Side-chain substitutions in a minibinder directed at a DUF2750 domain-containing protein

The target is a DUF2750 domain-containing protein from Pseudomonadota, possibly a single domain of it. Its site combines loops with neighbouring strand and helix surfaces.

Target sequence: MAVHREKIESVLRLDARARFDYFIRRIADSEVVWGLFDTGWATASADGRIAIPVWPEQDFAAICVDAQWACFHPEAIPLDAFLTRWLPGMAKDRRLCAVFPVPAGRGHLVSPPDLLASIRSESSQYE

Starting 92-residue binder: GEEEEDEVIVVLFAFVYDEDGESESLDVELRVPRSLAELPEEEREAAIREKLEAASDASEEIIDRLVPRTLKVVLRALETGRSANVYFPLLN

Here is the predicted structure of the unmutated complex.
């Protein structure tokens, strides 16, 4: 469901590391990752590499639609597919993840193996 | 000049798993003439296939899966007047 405005504003004020931690907790719970999609998935450039931007919730992805990603819309990625297909494929291609970009700041850049490890570590805390 | 408005640029980053769990990736830049939209629908896919084949060494199977998706990206780019950069994780 949509995030309340008060929550949105408070999360957007977090720095990139805190937004990364929020992302990890949120997707472990919801089992959904959000990207931006039009006829294909949005990309970003990072130091000569391609990064795939991802968000913890639909509304946060929606806020980032701008001239760079004009015409894109939020699209859900099941967490299982993200972990077992997206991240391994991105690792083979040496892509990065740009975790939780916001209008005021870039996302936290992280390798797919490191992101996978972070998600697995978070999930083990709820055993 | 007239050359400036002749083409859209589509950059594709694709990653594909086949049914055996083997993977193949493709990074291509396609320059597609605006006149592609004037072709009969049946001819558009053939034109896109030629461009993909010229731009990559990807297998025929991977090219077959990319043709309809690439066409959508190109037609959208022509419609919006914007070049496109997109990622395709083509999952089984």

All structures and effects described here are computational predictions, and none has been confirmed by experiment. Residues belong to the binder unless assigned to the target.

In the starting model, Tyr87 in the third strand forms a backbone hydrogen bond with target Trp41 and lies against target Trp41, Ile52, Trp86 and Met90. The first two strands face the target's Arg85 to Arg95 stretch, and the fourth helix rests on target Asp38 and Thr39. Each candidate is built from, and compared with, the incumbent, the best design up to that point.

The substitution p.Phe13Tyr is predicted to boost binding and gives a new incumbent. In the first strand, tyrosine keeps phenylalanine's contacts with target Ile50 and Arg95 and also reaches target Thr43. The added hydroxyl plausibly suits this partly polar patch while the ring preserves the packing.

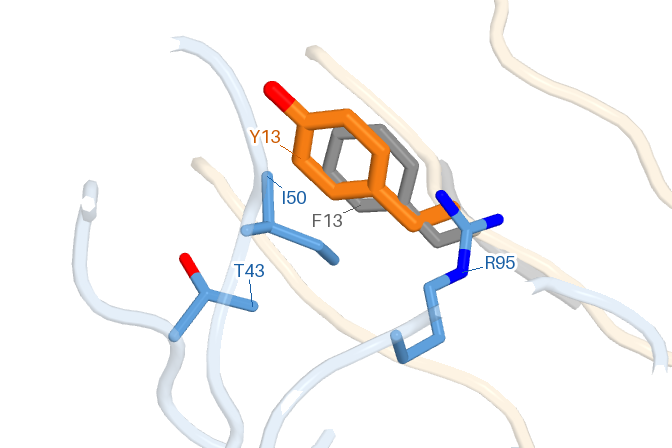
The p.Phe13Tyr substitution beside target Thr43, Ile50 and Arg95, with the old side chain gray, the new one orange and target residues blue. In every panel, a dashed line is a polar contact in that particular model; some don't hold up in repeat predictions, and the text doesn't count them.

With p.Val73Pro, the candidate comes out far behind in the prediction. Both residues touch target Thr39, and Phe88 now does too, so lost contact is not the explanation. Proline lacks a backbone amide hydrogen and may distort the fourth helix.

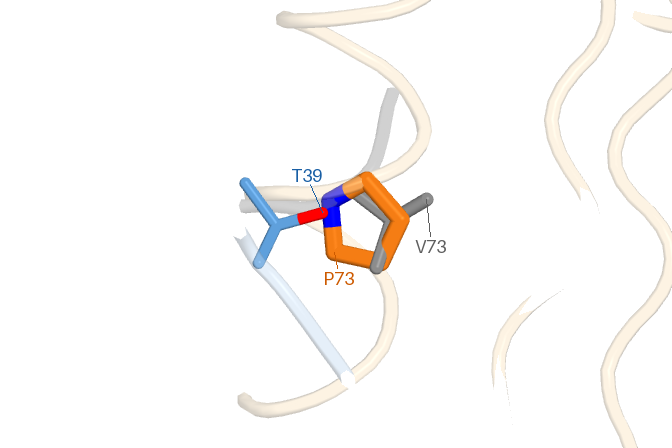
The p.Val73Pro substitution beside target Thr39.

The substitution p.Tyr87Arg is predicted to diminish binding sharply. The complex can no longer be modelled reliably, so arginine's contacts are unknown. A flexible, charged chain is probably a poor replacement for a ring lodged among the target's tryptophan, isoleucine and methionine side chains.

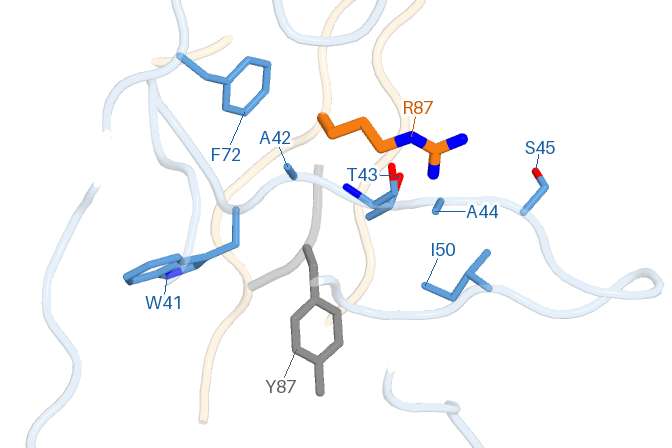
The p.Tyr87Arg variant laid onto the earlier design's pose, near target Trp41, Thr43, Ile50 and Phe72.

Combining p.Asn85Tyr/p.Val86Met/p.Pro89Leu in the third strand puts the candidate far behind in the prediction. Tyr85, like asparagine, only grazes target Trp41 and Thr43, while Met86 keeps target Gly40 and adds target Phe72. Leu89 retains proline's contact with target Trp86 but loses target Trp41, and Arg76 stops packing against target Asp38 and Thr39. The extra bulk may shift the interface, but no single substitution can be blamed.

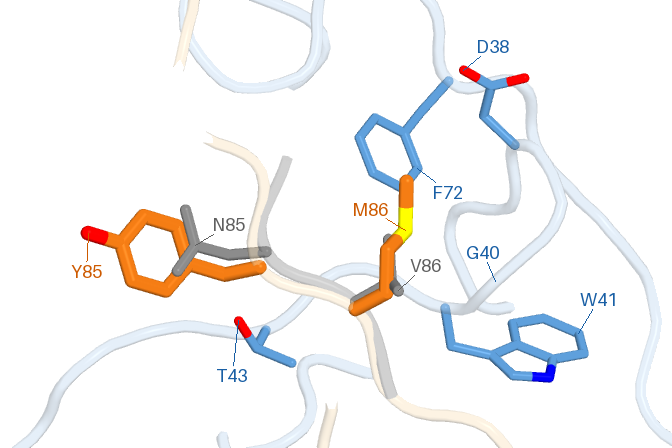
The p.Val86Met and p.Asn85Tyr substitutions with target Gly40, Trp41, Thr43 and Phe72.

For p.Lys72Glu, predicted binding is essentially unchanged, and the incumbent stays. Glutamate rests on target Thr39, which lysine only brushes in this comparison. Tolerance of a reversed charge suggests that this helix position makes no important electrostatic contribution.

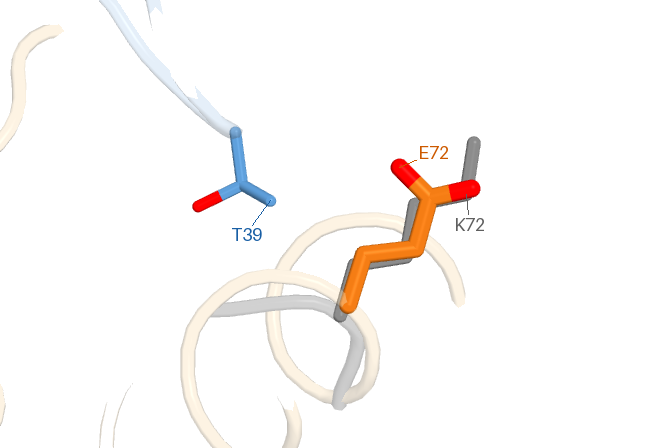
The p.Lys72Glu substitution beside target Thr39.

The pair p.Phe15Tyr/p.Lys72Arg is predicted to diminish binding. In the first strand, Tyr15 keeps phenylalanine's contacts with target Gly89 and Lys92, hydrogen-bonds to that lysine and touches target Asp93. Arg72 lies closer against target Thr39. These added contacts do not explain the decline.

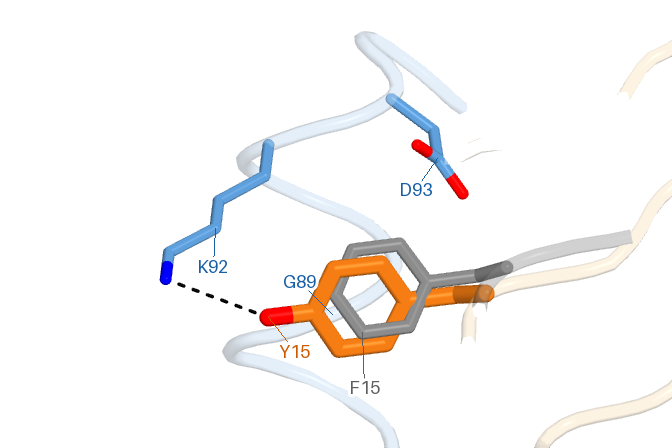
The p.Phe15Tyr substitution with target Gly89, Lys92 and Asp93.

The p.Val73Leu candidate comes out behind in the prediction. Leucine makes only marginal contact with target Thr39, where valine sits snugly, and Arg76 also loses that threonine. New contacts from the Asn85 backbone to target Thr43 and from Phe88 to target Thr39 do not compensate. Valine branches nearer the backbone, which may fit this spot better.

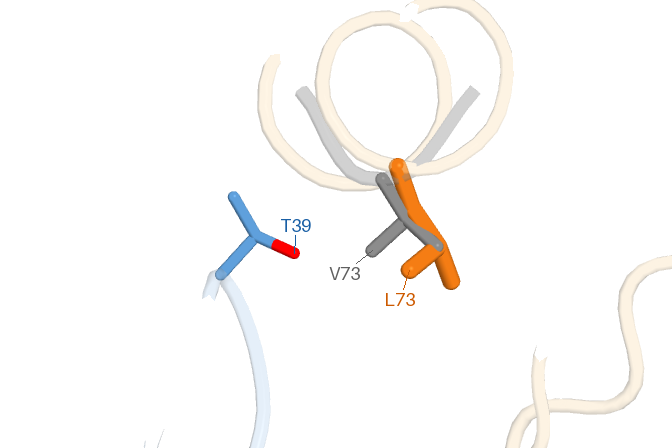
The p.Val73Leu substitution beside target Thr39.

In the loop after the third strand, p.Leu91Glu is predicted to diminish binding. Leucine lies against target Arg85, whereas glutamate hardly reaches it. The candidate apparently gives up nonpolar packing without gaining a salt bridge.

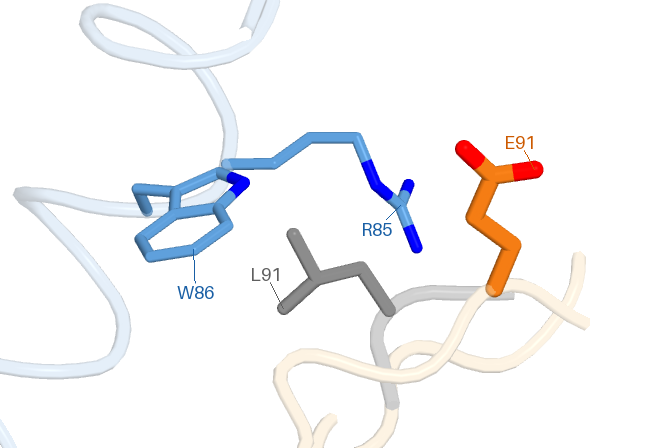
The p.Leu91Glu substitution near target Arg85 and Trp86.

With p.Phe88Arg, the prediction places the candidate far behind, and no dependable binding arrangement emerges. Phenylalanine covers target Gly40, next to the backbone pairing made by Tyr87. Glycine leaves the target's backbone exposed, and a flat ring probably suits that surface better than a charged chain.

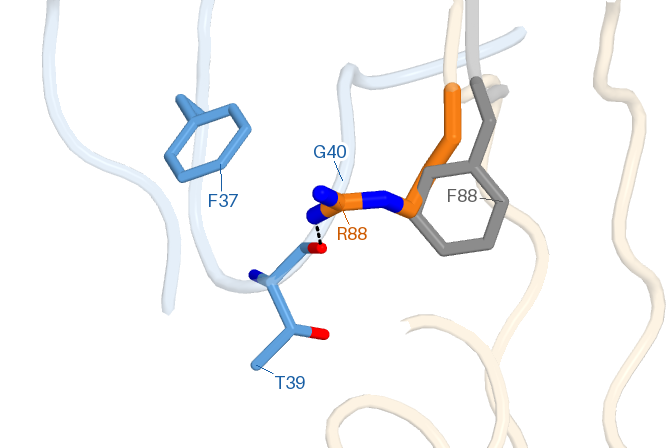
The p.Phe88Arg substitution near target Phe37, Thr39 and Gly40.

The pair p.Phe15Gln/p.Leu91Glu comes out ahead in the prediction and becomes the incumbent. Gln15 keeps target Gly89 and trades packing against target Lys92 for a hydrogen bond to target Asp93. Glu91 again only skims target Arg85, and the Asn85 backbone gains a hydrogen bond to target Thr43. Because p.Leu91Glu alone falls behind on the same background, the gain likely comes from glutamine, alone or in concert with glutamate. Its amide seems well matched to this polar helix surface.

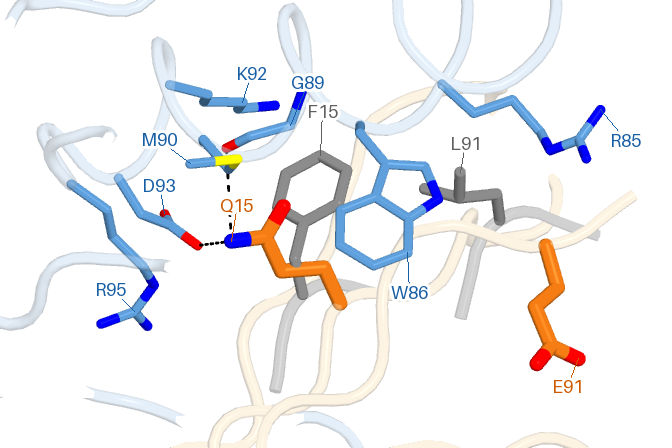
The p.Phe15Gln/p.Leu91Glu substitutions with target Arg85, Gly89, Lys92 and Asp93.

Adding p.Ser23Gln/p.Pro89Ile is predicted to boost binding, and both substitutions are carried forward. In the second strand, serine contacts only target Lys92. Glutamine keeps the backbone hydrogen bond to that residue and reaches farther, bonding to target Asp93 and the backbone of target Gly89. Ile89 holds target Trp86 and exchanges target Trp41 for target Arg85. Nearby, Gln15 gains hydrogen bonds to the backbone of target Arg85 and Met90, and Tyr17 settles against target Arg85. The richer polar network may help, although the substitutions' effects cannot be separated.

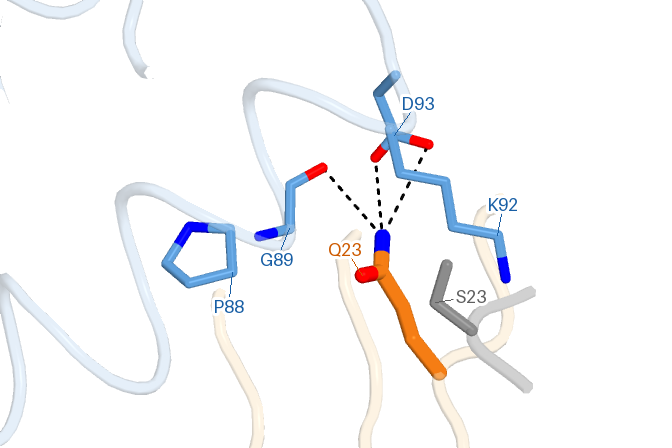
The p.Ser23Gln substitution with target Gly89, Lys92 and Asp93.

On this incumbent, p.Val73Pro comes out behind in the prediction. Contact with target Thr39 persists, but the Asn85 backbone loses its hydrogen bond to target Thr43. The penalty is smaller than before, yet still consistent with proline disturbing the helix.

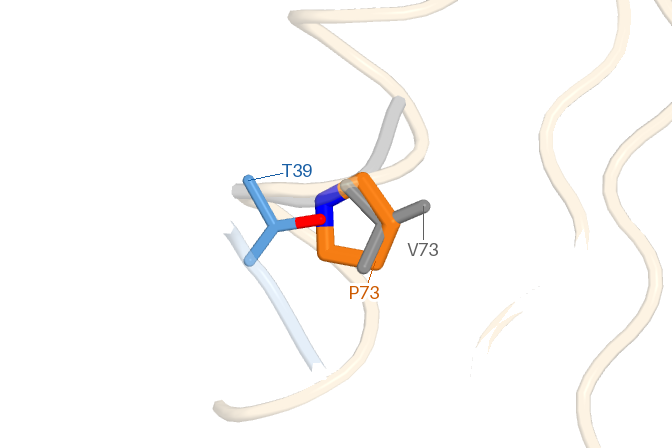
The p.Val73Pro substitution on the updated binder, beside target Thr39.

The substitution p.Arg76Val is predicted to diminish binding. Arginine extends from the fourth helix to form a salt bridge with target Asp38, which the short, uncharged valine scarcely touches. Loss of that charge pair is the likely cause.

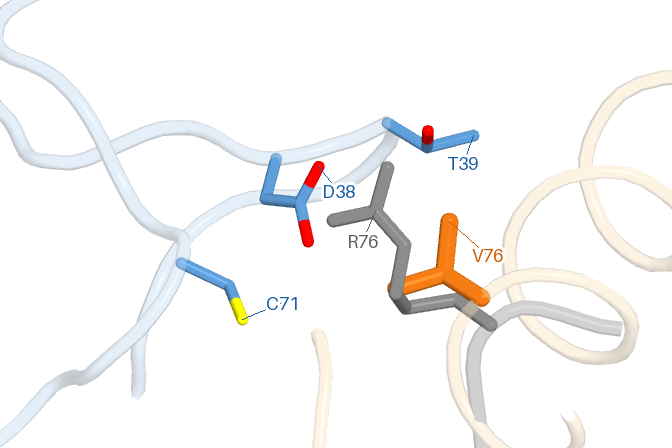
The p.Arg76Val substitution with target Asp38, Thr39 and Cys71.

Together, p.Gly21Asp/p.Lys72Tyr come out behind in the prediction. Asp21 in the second strand forms a salt bridge with target Arg85, which glycine hardly contacts, and Tyr72 rests on target Thr39 as lysine does. The contacts do not account for the result. Replacing glycine could strain the backbone, but neither substitution is tested alone.

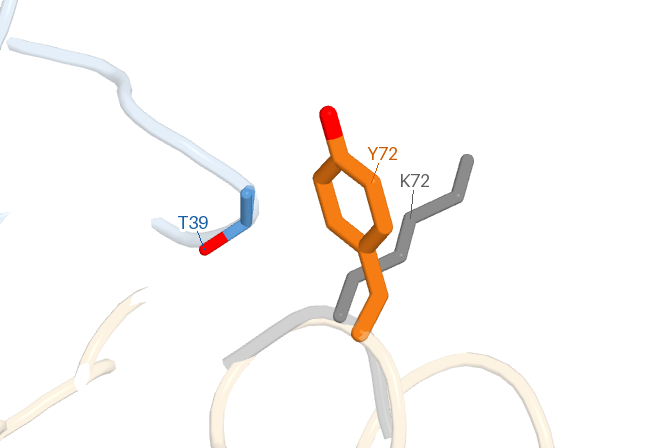
The p.Lys72Tyr substitution beside target Thr39.

The combination p.Glu2Pro/p.Val73Ile/p.Ala84Leu is predicted to boost binding and replaces the incumbent. Position 2, in the first helix, has no lasting target contact in either form. Ile73 keeps valine's branching near the backbone and its contact with target Thr39. In the third strand, Leu84 reaches target Phe72, whereas alanine has no steady partner. Val86 also gains target Phe72, Thr80 meets target Cys71, and Tyr87 packs against target Met90. Meanwhile, Phe88 loses target Gly40, and the hydrogen bonds from Gln15 and Tyr17 to the backbone of target Met90 and Arg85, respectively, disappear. Broader nonpolar packing may outweigh these losses, but the credit belongs to the set.

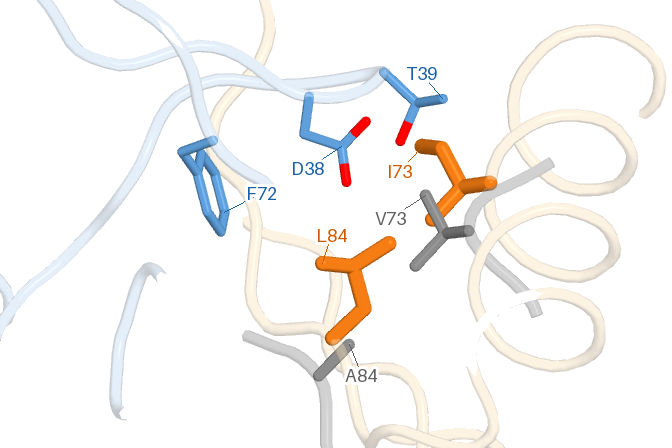
The p.Val73Ile and p.Ala84Leu substitutions with target Asp38, Thr39 and Phe72.

The p.Ala14Arg/p.Gln23Met candidate comes out far behind in the prediction. Arg14 in the first strand, like alanine, makes only glancing contact with target Asp93. Met23 stays against target Lys92 but loses glutamine's hydrogen bonds to target Gly89 and Asp93. Gln15 also loses its bond to the backbone of target Arg85, and Tyr87 parts from target Arg95. Removing the amide plausibly disrupts the polar network, though the bulky arginine may contribute.

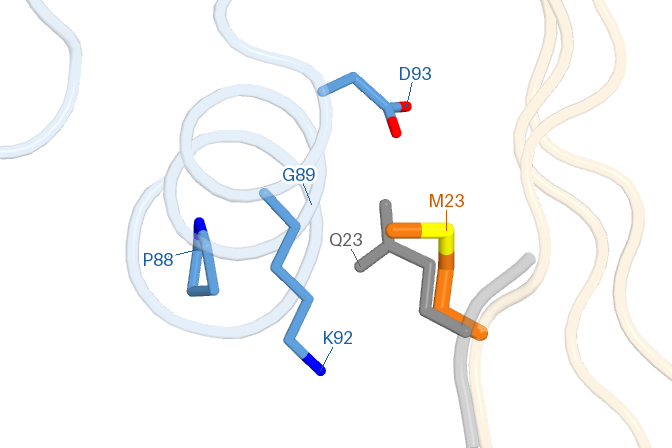
The p.Gln23Met substitution with target Gly89, Lys92 and Asp93.

The best design overall carries p.Glu2Pro/p.Phe13Tyr/p.Phe15Gln/p.Ser23Gln/p.Val73Ile/p.Ala84Leu/p.Pro89Ile/p.Leu91Glu. It comes out far ahead of the starting binder in the prediction, with a confidently modelled interface in which Glu91 now forms a salt bridge with target Arg85.

Final sequence: GPEEEDEVIVVLYAQVYDEDGEQESLDVELRVPRSLAELPEEEREAAIREKLEAASDASEEIIDRLVPRTLKIVLRALETGRSLNVYFILEN

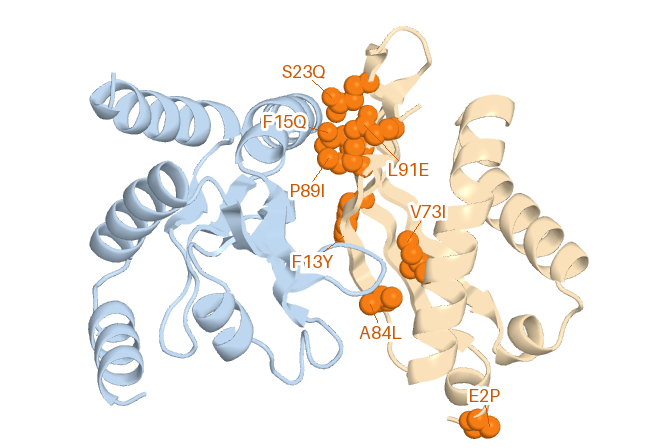
The final complex, with the target pale blue, the binder pale orange and side chains that differ from the start shown as orange spheres.

Against this target, the predictions favor an aromatic centre on the binder's third strand, with Tyr87 paired to target Trp41 and Phe88 beside it. They favor Tyr13 over target Thr43, Ile50 and Arg95, and a long, positive side chain at position 76 for target Asp38. Nonpolar Leu84 and Val86 cover target Phe72, and Ile89 covers target Trp86, although these positions are varied only in combinations.

Along the target's Arg85 to Asp93 helix, the predictions favor hydrogen-bonding amides at positions 15 and 23, again on evidence from combined substitutions. Ser25 bonds to target Asp93 and Asp27 pairs with target Arg95, but neither is varied. Position 73 appears to suit valine or isoleucine, and position 72 tolerates a charge reversal. The predictions argue against arginine at 87 or 88, proline or leucine at 73, valine at 76, and glutamate at 91 as a lone change.